# Side-chain changes in a nanobody designed against a *Dirofilaria immitis* glutathione S-transferase

Target, the C-terminal domain of *Dirofilaria immitis* glutathione S-transferase: NNAETSYVDMFYEGIRDLHSKYTRMIYEAYETQKDPFIKNILPQELAKLEKLLATRDNGKNFILGDKISFADYVLFEELDVQQILDPHCLEKFPLLKAFHQRLGDKPKIKEYCAKRNASKM

Starting binder, a nanobody (VHH): QVQLVESGGGLVQPGGSLRLSCAASGFPFSLEDMTWVRQAPGKGPEWIATILFRGSILYDDSTKGRFTISRDNAKNTLYLQMTSLKPEDTALYYCAKFVYLIPGSDEFSFDYRGPGTQVTVSS

Here is the predicted structure of the unmutated complex.
Amino acid sequence: NNAETSYVDMFYEGIRDLHSKYTRMIYEAYETQKDPFIKNILPQELAKLEKLLATRDNGKNFILGDKISFADYVLFEELDVQQILDPHCLEKFPLLKAFHQRLGDKPKIKEYCAKRNASKM
Amino acid sequence: QVQLVESGGGLVQPGGSLRLSCAASGFPFSLEDMTWVRQAPGKGPEWIATILFRGSILYDDSTKGRFTISRDNAKNTLYLQMTSLKPEDTALYYCAKFVYLIPGSDEFSFDYRGPGTQVTVSS
């Protein structure tokens, strides 16, 4: 429906904005831009996603309600990579933090995370 | 600048197999979600599969079980292994980055796509 389409598009736009800034920092200017990204850019982008998540079901469900969708996987992976960069980045964003924990408990995602962690080293 | 170049298409008989490749350059491939899309003559584009940059894979139901998406980050290459090919799989196949599915719709959006590689399945 149109309301759900608009809502998920705002999530995609927010995730895309954050990820593009992240990849630009990593690829083009890591040495000089890592600290400004963590201090300024990352909290600003996460605040937008936190606010957006709060507008539906008080942020306590999947993005589109009771069923997991493509958007949830995209958000989960983005939050995952940002926590690798800054393990404390979600401390001020309880809905995003709970969302990441909630998705990380799903069997398919738990299996993925276990494989990823085991391949380190 | 971003470049995506597909290869591996061709003429194949029903029941056959093909492996498509998408060579990527101009962006940090290992940090990007990558997608295969196809478009048959006279039809709109059809999403096939996406492999997210951390490794999660999502498939459209119509080709699930017959098509396998994979990536090799060391070679900056995306793959689509196709098996049990049917005439209705005839299409231009292209890779794209940043594909987002729109719920309740066959529509999707992406940043960049390649020119595609033609797959023709006929006897």
């Amino acid at each position: 429906n149109n309301a759900e389409t608009s809502y998920v598009d705002m999530f995609y736009e927010g995730i895309r904005d954050l990820h593009s800034k992240y990849t630009r920092m990593i690829y083009e200017a890591y040495e000089t831009q890592k600290d400004p990204f963590i201090k300024n850019i990352l909290p600003q982008e996460l605040a937008k996603l936190e606010k957006l998540l709060a507008t539906r079901d008080n942020g306590k469900n999947f993005i589109l309600g009771d069923k997991i969708s493509f958007a949830d996987y995209v958000l989960f992976e983005e939050l995952d990579v940002q926590q690798i960069l800054d393990p404390h980045c979600l401390e001020k964003f309880p809905l995003l933090k709970a969302f990441h924990q909630r998705l990380g408990d799903k069997p398919k995602i738990k299996e993925y995370c276990a494989k990823r962690n085991a391949s380190k080293m | 600048q971003v470049q995506l170049v597909e290869s591996g298409g061709g003429l194949v008989q029903p029941g056959g197999s093909l492996r498509l490749s998408c060579a990527a350059s101009g962006f940090p491939f290992s940090l990007e979600d990558m997608t295969w899309v196809r478009q048959a003559p006279g039809k709109g584009p059809e999403w096939i599969a996406t492999i997210l940059f951390r490794g999660s894979i999502l498939y459209d139901d119509s080709t699930k079980g017959r098509f396998t998406i994979s990536r090799d980050n060391a070679k900056n290459t995306l793959y689509l292994q196709m098996t049990s090919l049917k005439p209705e799989d005839t299409a231009l196949y292209y890779c794209a980055k940043f594909v987002y599915l729109i719920p309740g719709s066959d529509e999707f959006s992406f940043d960049y796509r390649g020119p595609g590689t033609q797959v023709t399945v006929s006897s």

The site lay across a largely helical face of the target. The binder's first complementarity-determining region, CDR1, met the target between His19 and Tyr27. CDR2 covered target Phe70, Tyr73 and Tyr112 and the acidic Glu77 and Asp80, while CDR3 ran along the target helix bearing Thr5, Tyr12 and Arg16.

All structures and binding effects described here were inferred by computation, and none was measured. A script chose the changes and applied each round to the running best. Residues are numbered sequentially along each chain, without an antibody numbering scheme.

## Round 1: p.Phe53Tyr

The change p.Phe53Tyr added a hydroxyl to a CDR2 ring. Phe53 had rested against target His19, Glu77 and Val81 and made a backbone hydrogen bond with Glu77.

The change was predicted to be strongly deleterious, and the starting design remained the running best. The variant could not be placed reliably on the target. The hydroxyl may have been hard to accommodate in this version of the binder, but no dependable contacts were available to support that idea.

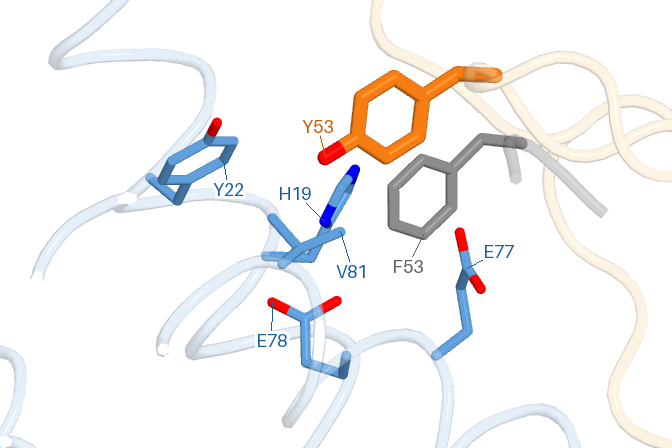
The p.Phe53Tyr site, with the old side chain in gray, the new one in orange, and target His19, Tyr22, Glu77, Glu78 and Val81 in blue. Each close-up shows one of several predicted models, with close polar atoms joined by dashes; the text goes by what most predictions agree on, which may be fewer bonds.

## Round 2: p.Ser56Trp

Also in CDR2, p.Ser56Trp put a large aromatic side chain in place of a serine that had hydrogen-bonded to target Glu77.

This was expected to enhance affinity, and the variant became the running best. Trp56 gave up the bonding to Glu77 but lay against target Tyr73, Lys108, Ile109 and Tyr112, with a backbone hydrogen bond to Tyr112. Elsewhere, binder Asp33 no longer sat close to the like-charged target Glu77. Covering a largely nonpolar patch probably outweighed the lost polar contacts.

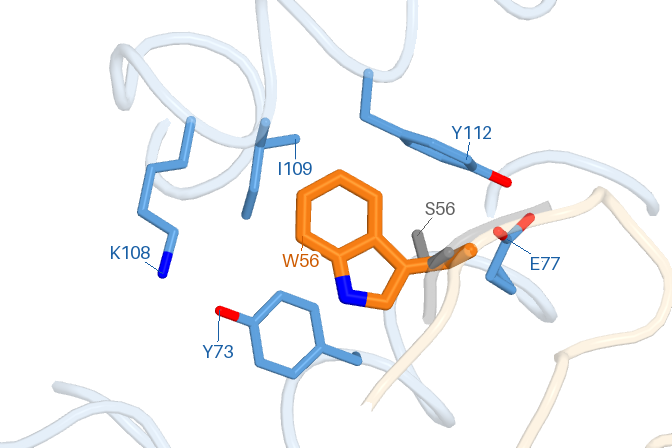
The p.Ser56Trp site with target Tyr73, Glu77, Lys108, Ile109 and Tyr112.

## Round 3: p.Ile102Tyr and p.Glu107Arg

In CDR3, p.Ile102Tyr and p.Glu107Arg were made together. Ile102 had touched target Thr5, whereas Glu107 had no consistent partner on the target.

The pair was predicted to be beneficial, and both changes were carried forward. Tyr102 extended along target Thr5, Val8, Asp9 and Tyr12 and hydrogen-bonded to Asp9, while binder Arg107 formed a hydrogen bond with target Thr5. A ring with a polar tip plausibly suited this partly nonpolar, partly acidic helix, although this round alone could not divide the credit.

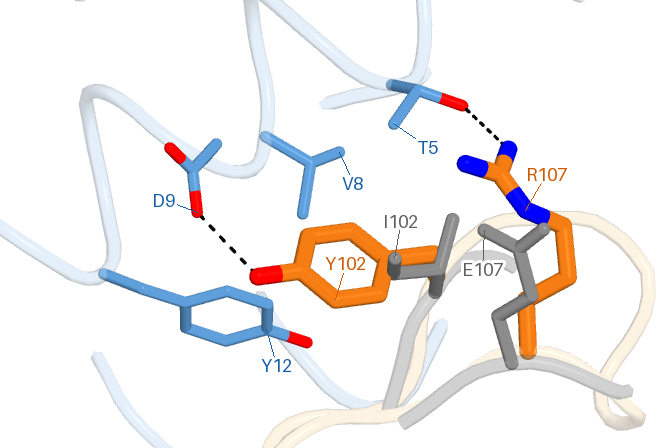
The p.Ile102Tyr and p.Glu107Arg sites with target Thr5, Val8, Asp9 and Tyr12.

## Round 4: p.Tyr100Phe

The change p.Tyr100Phe removed the hydroxyl from a CDR3 ring that had packed against target Tyr12 and Arg16.

Its predicted effect was about neutral, and it was not adopted. Phe100 kept the contact with target Tyr12 but lost that with Arg16, suggesting that the ring mattered more than its hydroxyl.

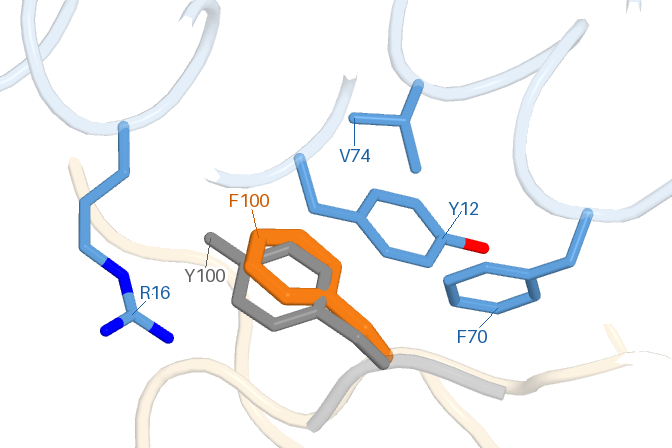
The p.Tyr100Phe site with target Tyr12, Arg16, Phe70 and Val74.

## Round 5: p.Leu31Asp

In CDR1, p.Leu31Asp introduced a negative charge. Leu31 had lain against target Thr23 and Tyr27, with a backbone hydrogen bond to His19.

Affinity was expected to fall sharply, so leucine was retained. Asp31 preserved those contacts and even added a hydrogen bond to target Tyr27, although binder Arg107 lost its bond to target Thr5. The local contacts did not explain so large an effect. One possible cause was the cost of stripping water from a carboxylate at a position suited to a nonpolar group.

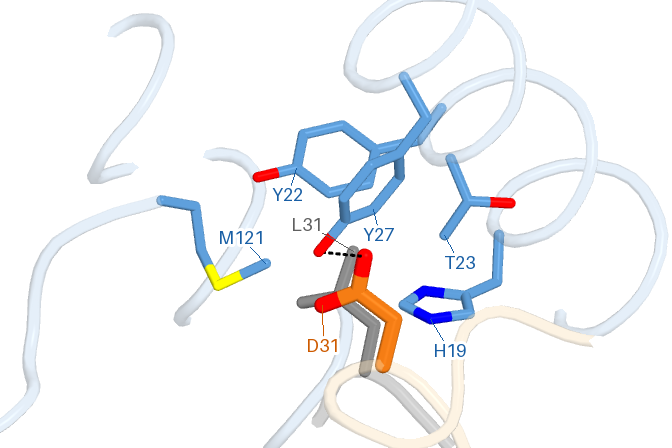
The p.Leu31Asp site with target His19, Tyr22, Thr23 and Tyr27.

## Round 6: p.Tyr102Ile

The change p.Tyr102Ile restored the starting residue while leaving binder Arg107 in place. Tyr102 had contacted target Thr5, Val8, Asp9 and Tyr12, hydrogen-bonding to Asp9.

The reversal was predicted to be deleterious, and tyrosine stayed. Ile102 reached only target Thr5, and the bond from binder Arg107 to that residue disappeared. With position 102 isolated, the comparison supported a contribution from the tyrosine itself, probably through broader packing and its bond to target Asp9.

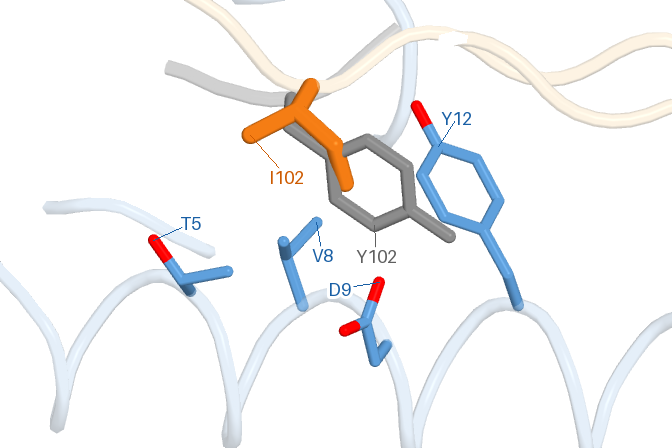
The p.Tyr102Ile site with target Thr5, Val8, Asp9 and Tyr12.

## Round 7: p.Pro28Gly, p.Phe53Trp and p.Trp56Val

This round combined p.Pro28Gly in CDR1 with p.Phe53Trp and p.Trp56Val in CDR2. Pro28 had contacted target Tyr27, Phe53 had met target His19 and Val81, and Trp56 had covered target Tyr73, Lys108, Ile109 and Tyr112.

Together the changes were expected to reduce affinity, and none was kept. Gly28 only grazed target Tyr27, Trp53 kept the phenylalanine's partners, and Val56 retained only target Tyr112. Binder Arg107 again lost its hydrogen bond. Reduced packing or a more flexible CDR1 could have been responsible, but no single change could be blamed.

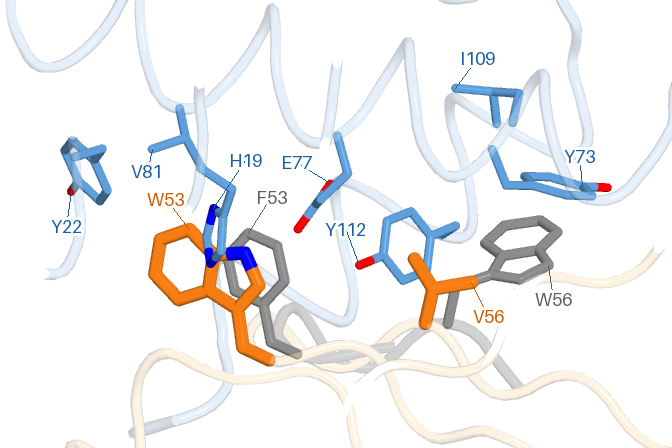
The p.Trp56Val and p.Phe53Trp sites with target His19, Tyr73, Glu77, Val81, Ile109 and Tyr112.

## Round 8: p.Leu101Ile and p.Tyr102Trp

The changes p.Leu101Ile and p.Tyr102Trp altered neighboring CDR3 residues. Leu101 had touched target Phe70 and made a backbone hydrogen bond with Tyr12. Binder Tyr102 had lain along the target helix from Thr5 to Tyr12, bonded to Asp9.

The combination was predicted to be deleterious, leaving the running best unchanged. Ile101 reproduced the leucine's contacts, while Trp102 still bonded to target Asp9 but no longer packed against Tyr12. Binder Arg107 lost its bond to target Thr5. Either the larger ring or the altered branching may have fitted less well, despite new contacts elsewhere.

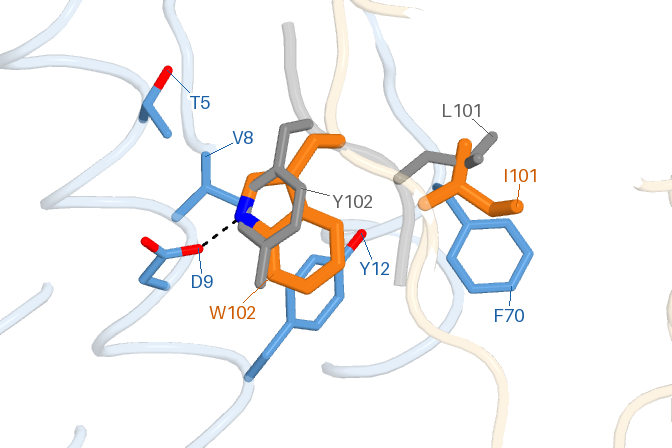
The p.Tyr102Trp and p.Leu101Ile sites with target Thr5, Val8, Asp9, Tyr12 and Phe70.

## Round 9: p.Val99Ile

In CDR3, p.Val99Ile lengthened a side chain that had only brushed target Phe70.

Little difference in affinity was predicted, and valine was retained. Ile99 packed against target Phe70, and other contacts appeared, but binder Leu31 lost contact with target Tyr27. The gains and losses may have balanced, or the added packing may have been worth little.

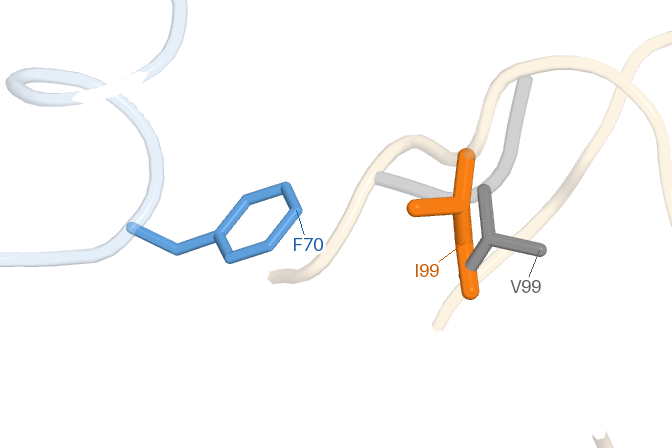
The p.Val99Ile site with target Phe70.

## Round 10: p.Leu52Tyr

The change p.Leu52Tyr placed an aromatic ring in CDR2, where leucine had rested against target Tyr73 and Glu77.

It was expected to reduce affinity greatly and was discarded. No reliable bound arrangement emerged, so contacts could not explain the result. The longer, more rigid tyrosine may have been too bulky for the space against the target helix.

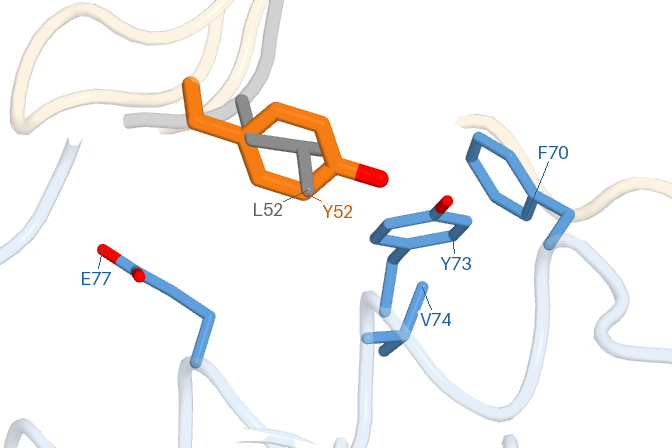
The p.Leu52Tyr site with target Phe70, Tyr73, Val74 and Glu77.

## Round 11: p.Arg54Lys

With p.Arg54Lys, one positive CDR2 side chain replaced another. Arg54 had formed a salt bridge with target Asp80 and backbone hydrogen bonds with target Glu77 and Tyr112. It had also packed against target Glu77 and the similarly charged Arg116.

The substitution was predicted to be severely deleterious, and arginine stayed. The variant's position on the target was too uncertain to assign contacts. Positive charge alone appeared insufficient, perhaps because lysine lacks the reach and the flat, hydrogen-bonding guanidinium group of arginine.

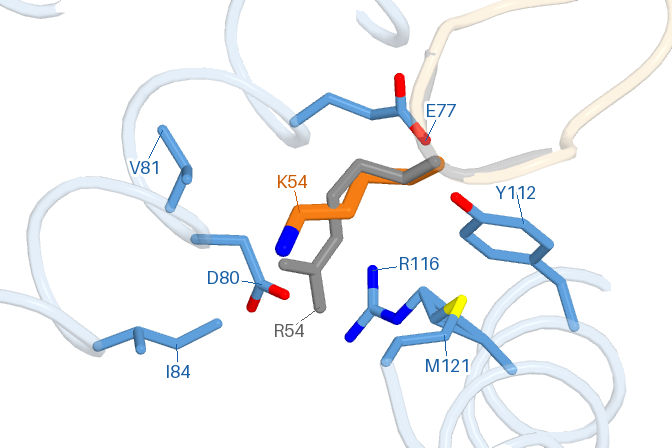
The p.Arg54Lys variant laid onto the earlier design's pose, with target Glu77, Asp80, Val81, Ile84, Tyr112 and Arg116.

## Round 12: p.Phe53Tyr

Here p.Phe53Tyr was applied to a binder carrying Trp56, Tyr102 and Arg107. In this design, Phe53 had contacted target His19 and Val81.

The change was predicted to be beneficial and entered the running best. Tyr53 packed against target His19 and Glu77 and made a backbone hydrogen bond with Glu77, leaving Val81. Because the same change had been predicted to be strongly deleterious in round 1, its effect depended on the surrounding sequence. Nearby binder Trp56 may have seated CDR2 so that the hydroxyl could fit, although the CDR3 changes could also have mattered.

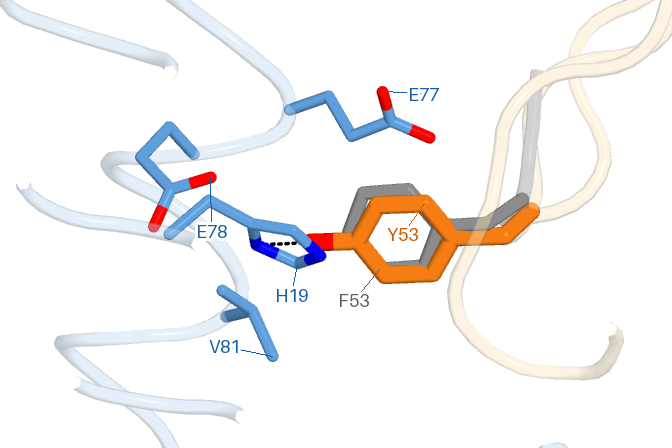
The p.Phe53Tyr site with target His19, Glu77, Glu78 and Val81.

## Round 13: p.Asp33Met, p.Trp56Thr and p.Phe98Gly

The changes p.Asp33Met, p.Trp56Thr and p.Phe98Gly involved all three CDRs. In the running best, Asp33 had sat near the like-charged target Glu77. Binder Trp56 had contacted target Phe76, Ile109 and Tyr112, with a backbone hydrogen bond to the last, and binder Phe98 had touched target Tyr12, Arg16 and Val74.

The set was expected to enhance affinity, and all three changes were carried forward. Met33 made only marginal contact with target Val74, Thr56 hydrogen-bonded to target Glu77 while packing against Tyr112, and Gly98 had no persistent contact. Binder Leu31, Tyr53 and Arg54 gained packing against target Ile26, Glu78 and Val81, respectively, while losses included a salt bridge between binder Glu32 and target Arg16.

Relief of repulsion near target Glu77, the new hydrogen bond and closer seating after the removal of bulky rings were all plausible causes, but their contributions could not be separated.

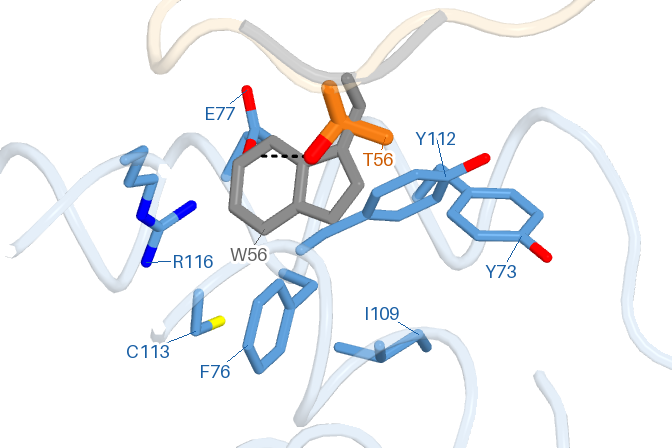
The p.Trp56Thr site with target Tyr73, Phe76, Glu77, Ile109 and Tyr112.

## Round 14: p.Leu52Tyr, p.Leu101Ile and p.Arg107Lys

This round joined p.Leu52Tyr in CDR2 with p.Leu101Ile and p.Arg107Lys in CDR3. Leu52 had packed against target Tyr73 and Glu77, Leu101 had engaged target Tyr12 and Phe70, and Arg107 had hydrogen-bonded to target Thr5.

A large reduction in affinity was predicted, and the running best stood. Tyr52 met target Val74 and Glu77, while neighboring binder Tyr53 lost its contacts with target Glu77 and Glu78. Ile101 kept the leucine's partners, and Lys107 made no lasting contact. Disturbance of CDR2 by Tyr52 would agree with round 10, although the other changes may have contributed.

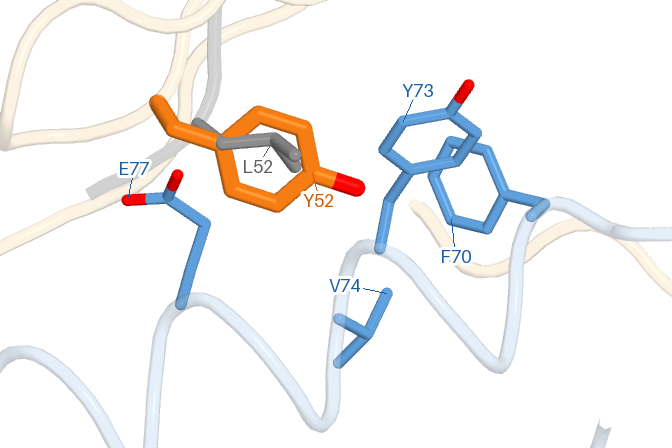
The p.Leu52Tyr site with target Phe70, Tyr73, Val74 and Glu77.

## Round 15: p.Tyr100Asp

In CDR3, p.Tyr100Asp substituted a short acid for the ring that had lain against target Tyr12 and Arg16.

This was predicted to be strongly deleterious, and tyrosine was kept. Asp100 only skimmed target Phe70 and formed no salt bridge with Arg16, and binder Pro103 lost contact with target Glu4. Since phenylalanine had been tolerated here, the likely costs were lost ring packing and an unpaired charge.

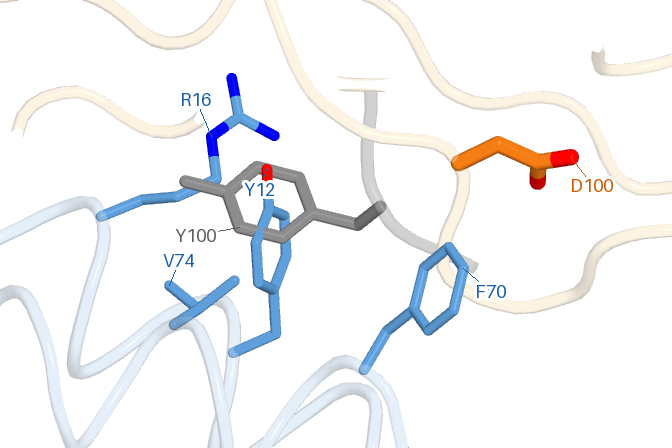
The p.Tyr100Asp site with target Tyr12, Arg16, Phe70 and Val74.

## The overall best design

The overall best design came from round 13: QVQLVESGGGLVQPGGSLRLSCAASGFPFSLEMMTWVRQAPGKGPEWIATILYRGTILYDDSTKGRFTISRDNAKNTLYLQMTSLKPEDTALYYCAKGVYLYPGSDRFSFDYRGPGTQVTVSS

Relative to the start, it carried p.Asp33Met, p.Phe53Tyr, p.Ser56Thr, p.Phe98Gly, p.Ile102Tyr and p.Glu107Arg. Together these were expected to enhance affinity greatly, and the interface was modelled with confidence.

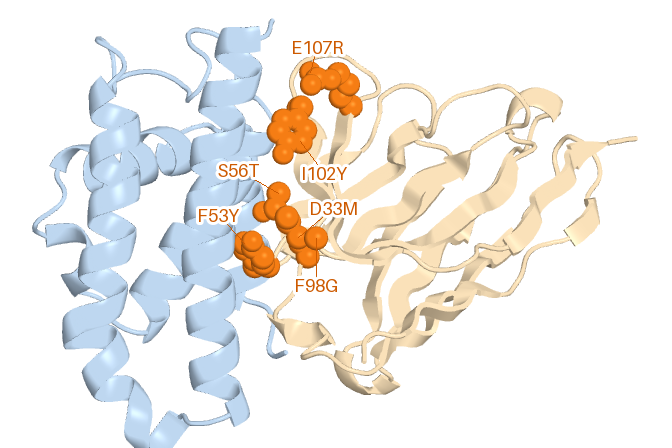
The whole final complex, with the target in pale blue, the binder in pale orange and the side chains that differ from the start as orange spheres.

## What the predictions favored for this target

Around target Glu77 and Asp80, the predictions favored a CDR2 with leucine at position 52 and arginine at 54. Tyrosine was preferred at binder position 53, but only after other changes. Position 56 accepted either tryptophan, for broad packing, or threonine, which bonded to target Glu77. The threonine was tested only alongside an uncharged residue at binder position 33 and glycine at 98.

Along the target helix from Thr5 to Arg16, the predictions favored an aromatic ring at binder position 100, with the hydroxyl optional, and tyrosine at 102 to combine packing with a hydrogen bond to target Asp9. Binder Leu101, Pro103, Arg107 and Asp111 supplied further contacts, although none was tested alone. In CDR1, nonpolar Leu31 suited the surface around target Thr23 and Tyr27.

The predictions argued against aspartate at binder positions 31 and 100, tyrosine at 52, lysine at 54 and isoleucine at 102. They also cautioned against assuming that a chemically conservative change is harmless, or that its effect carries over from one binder sequence to another.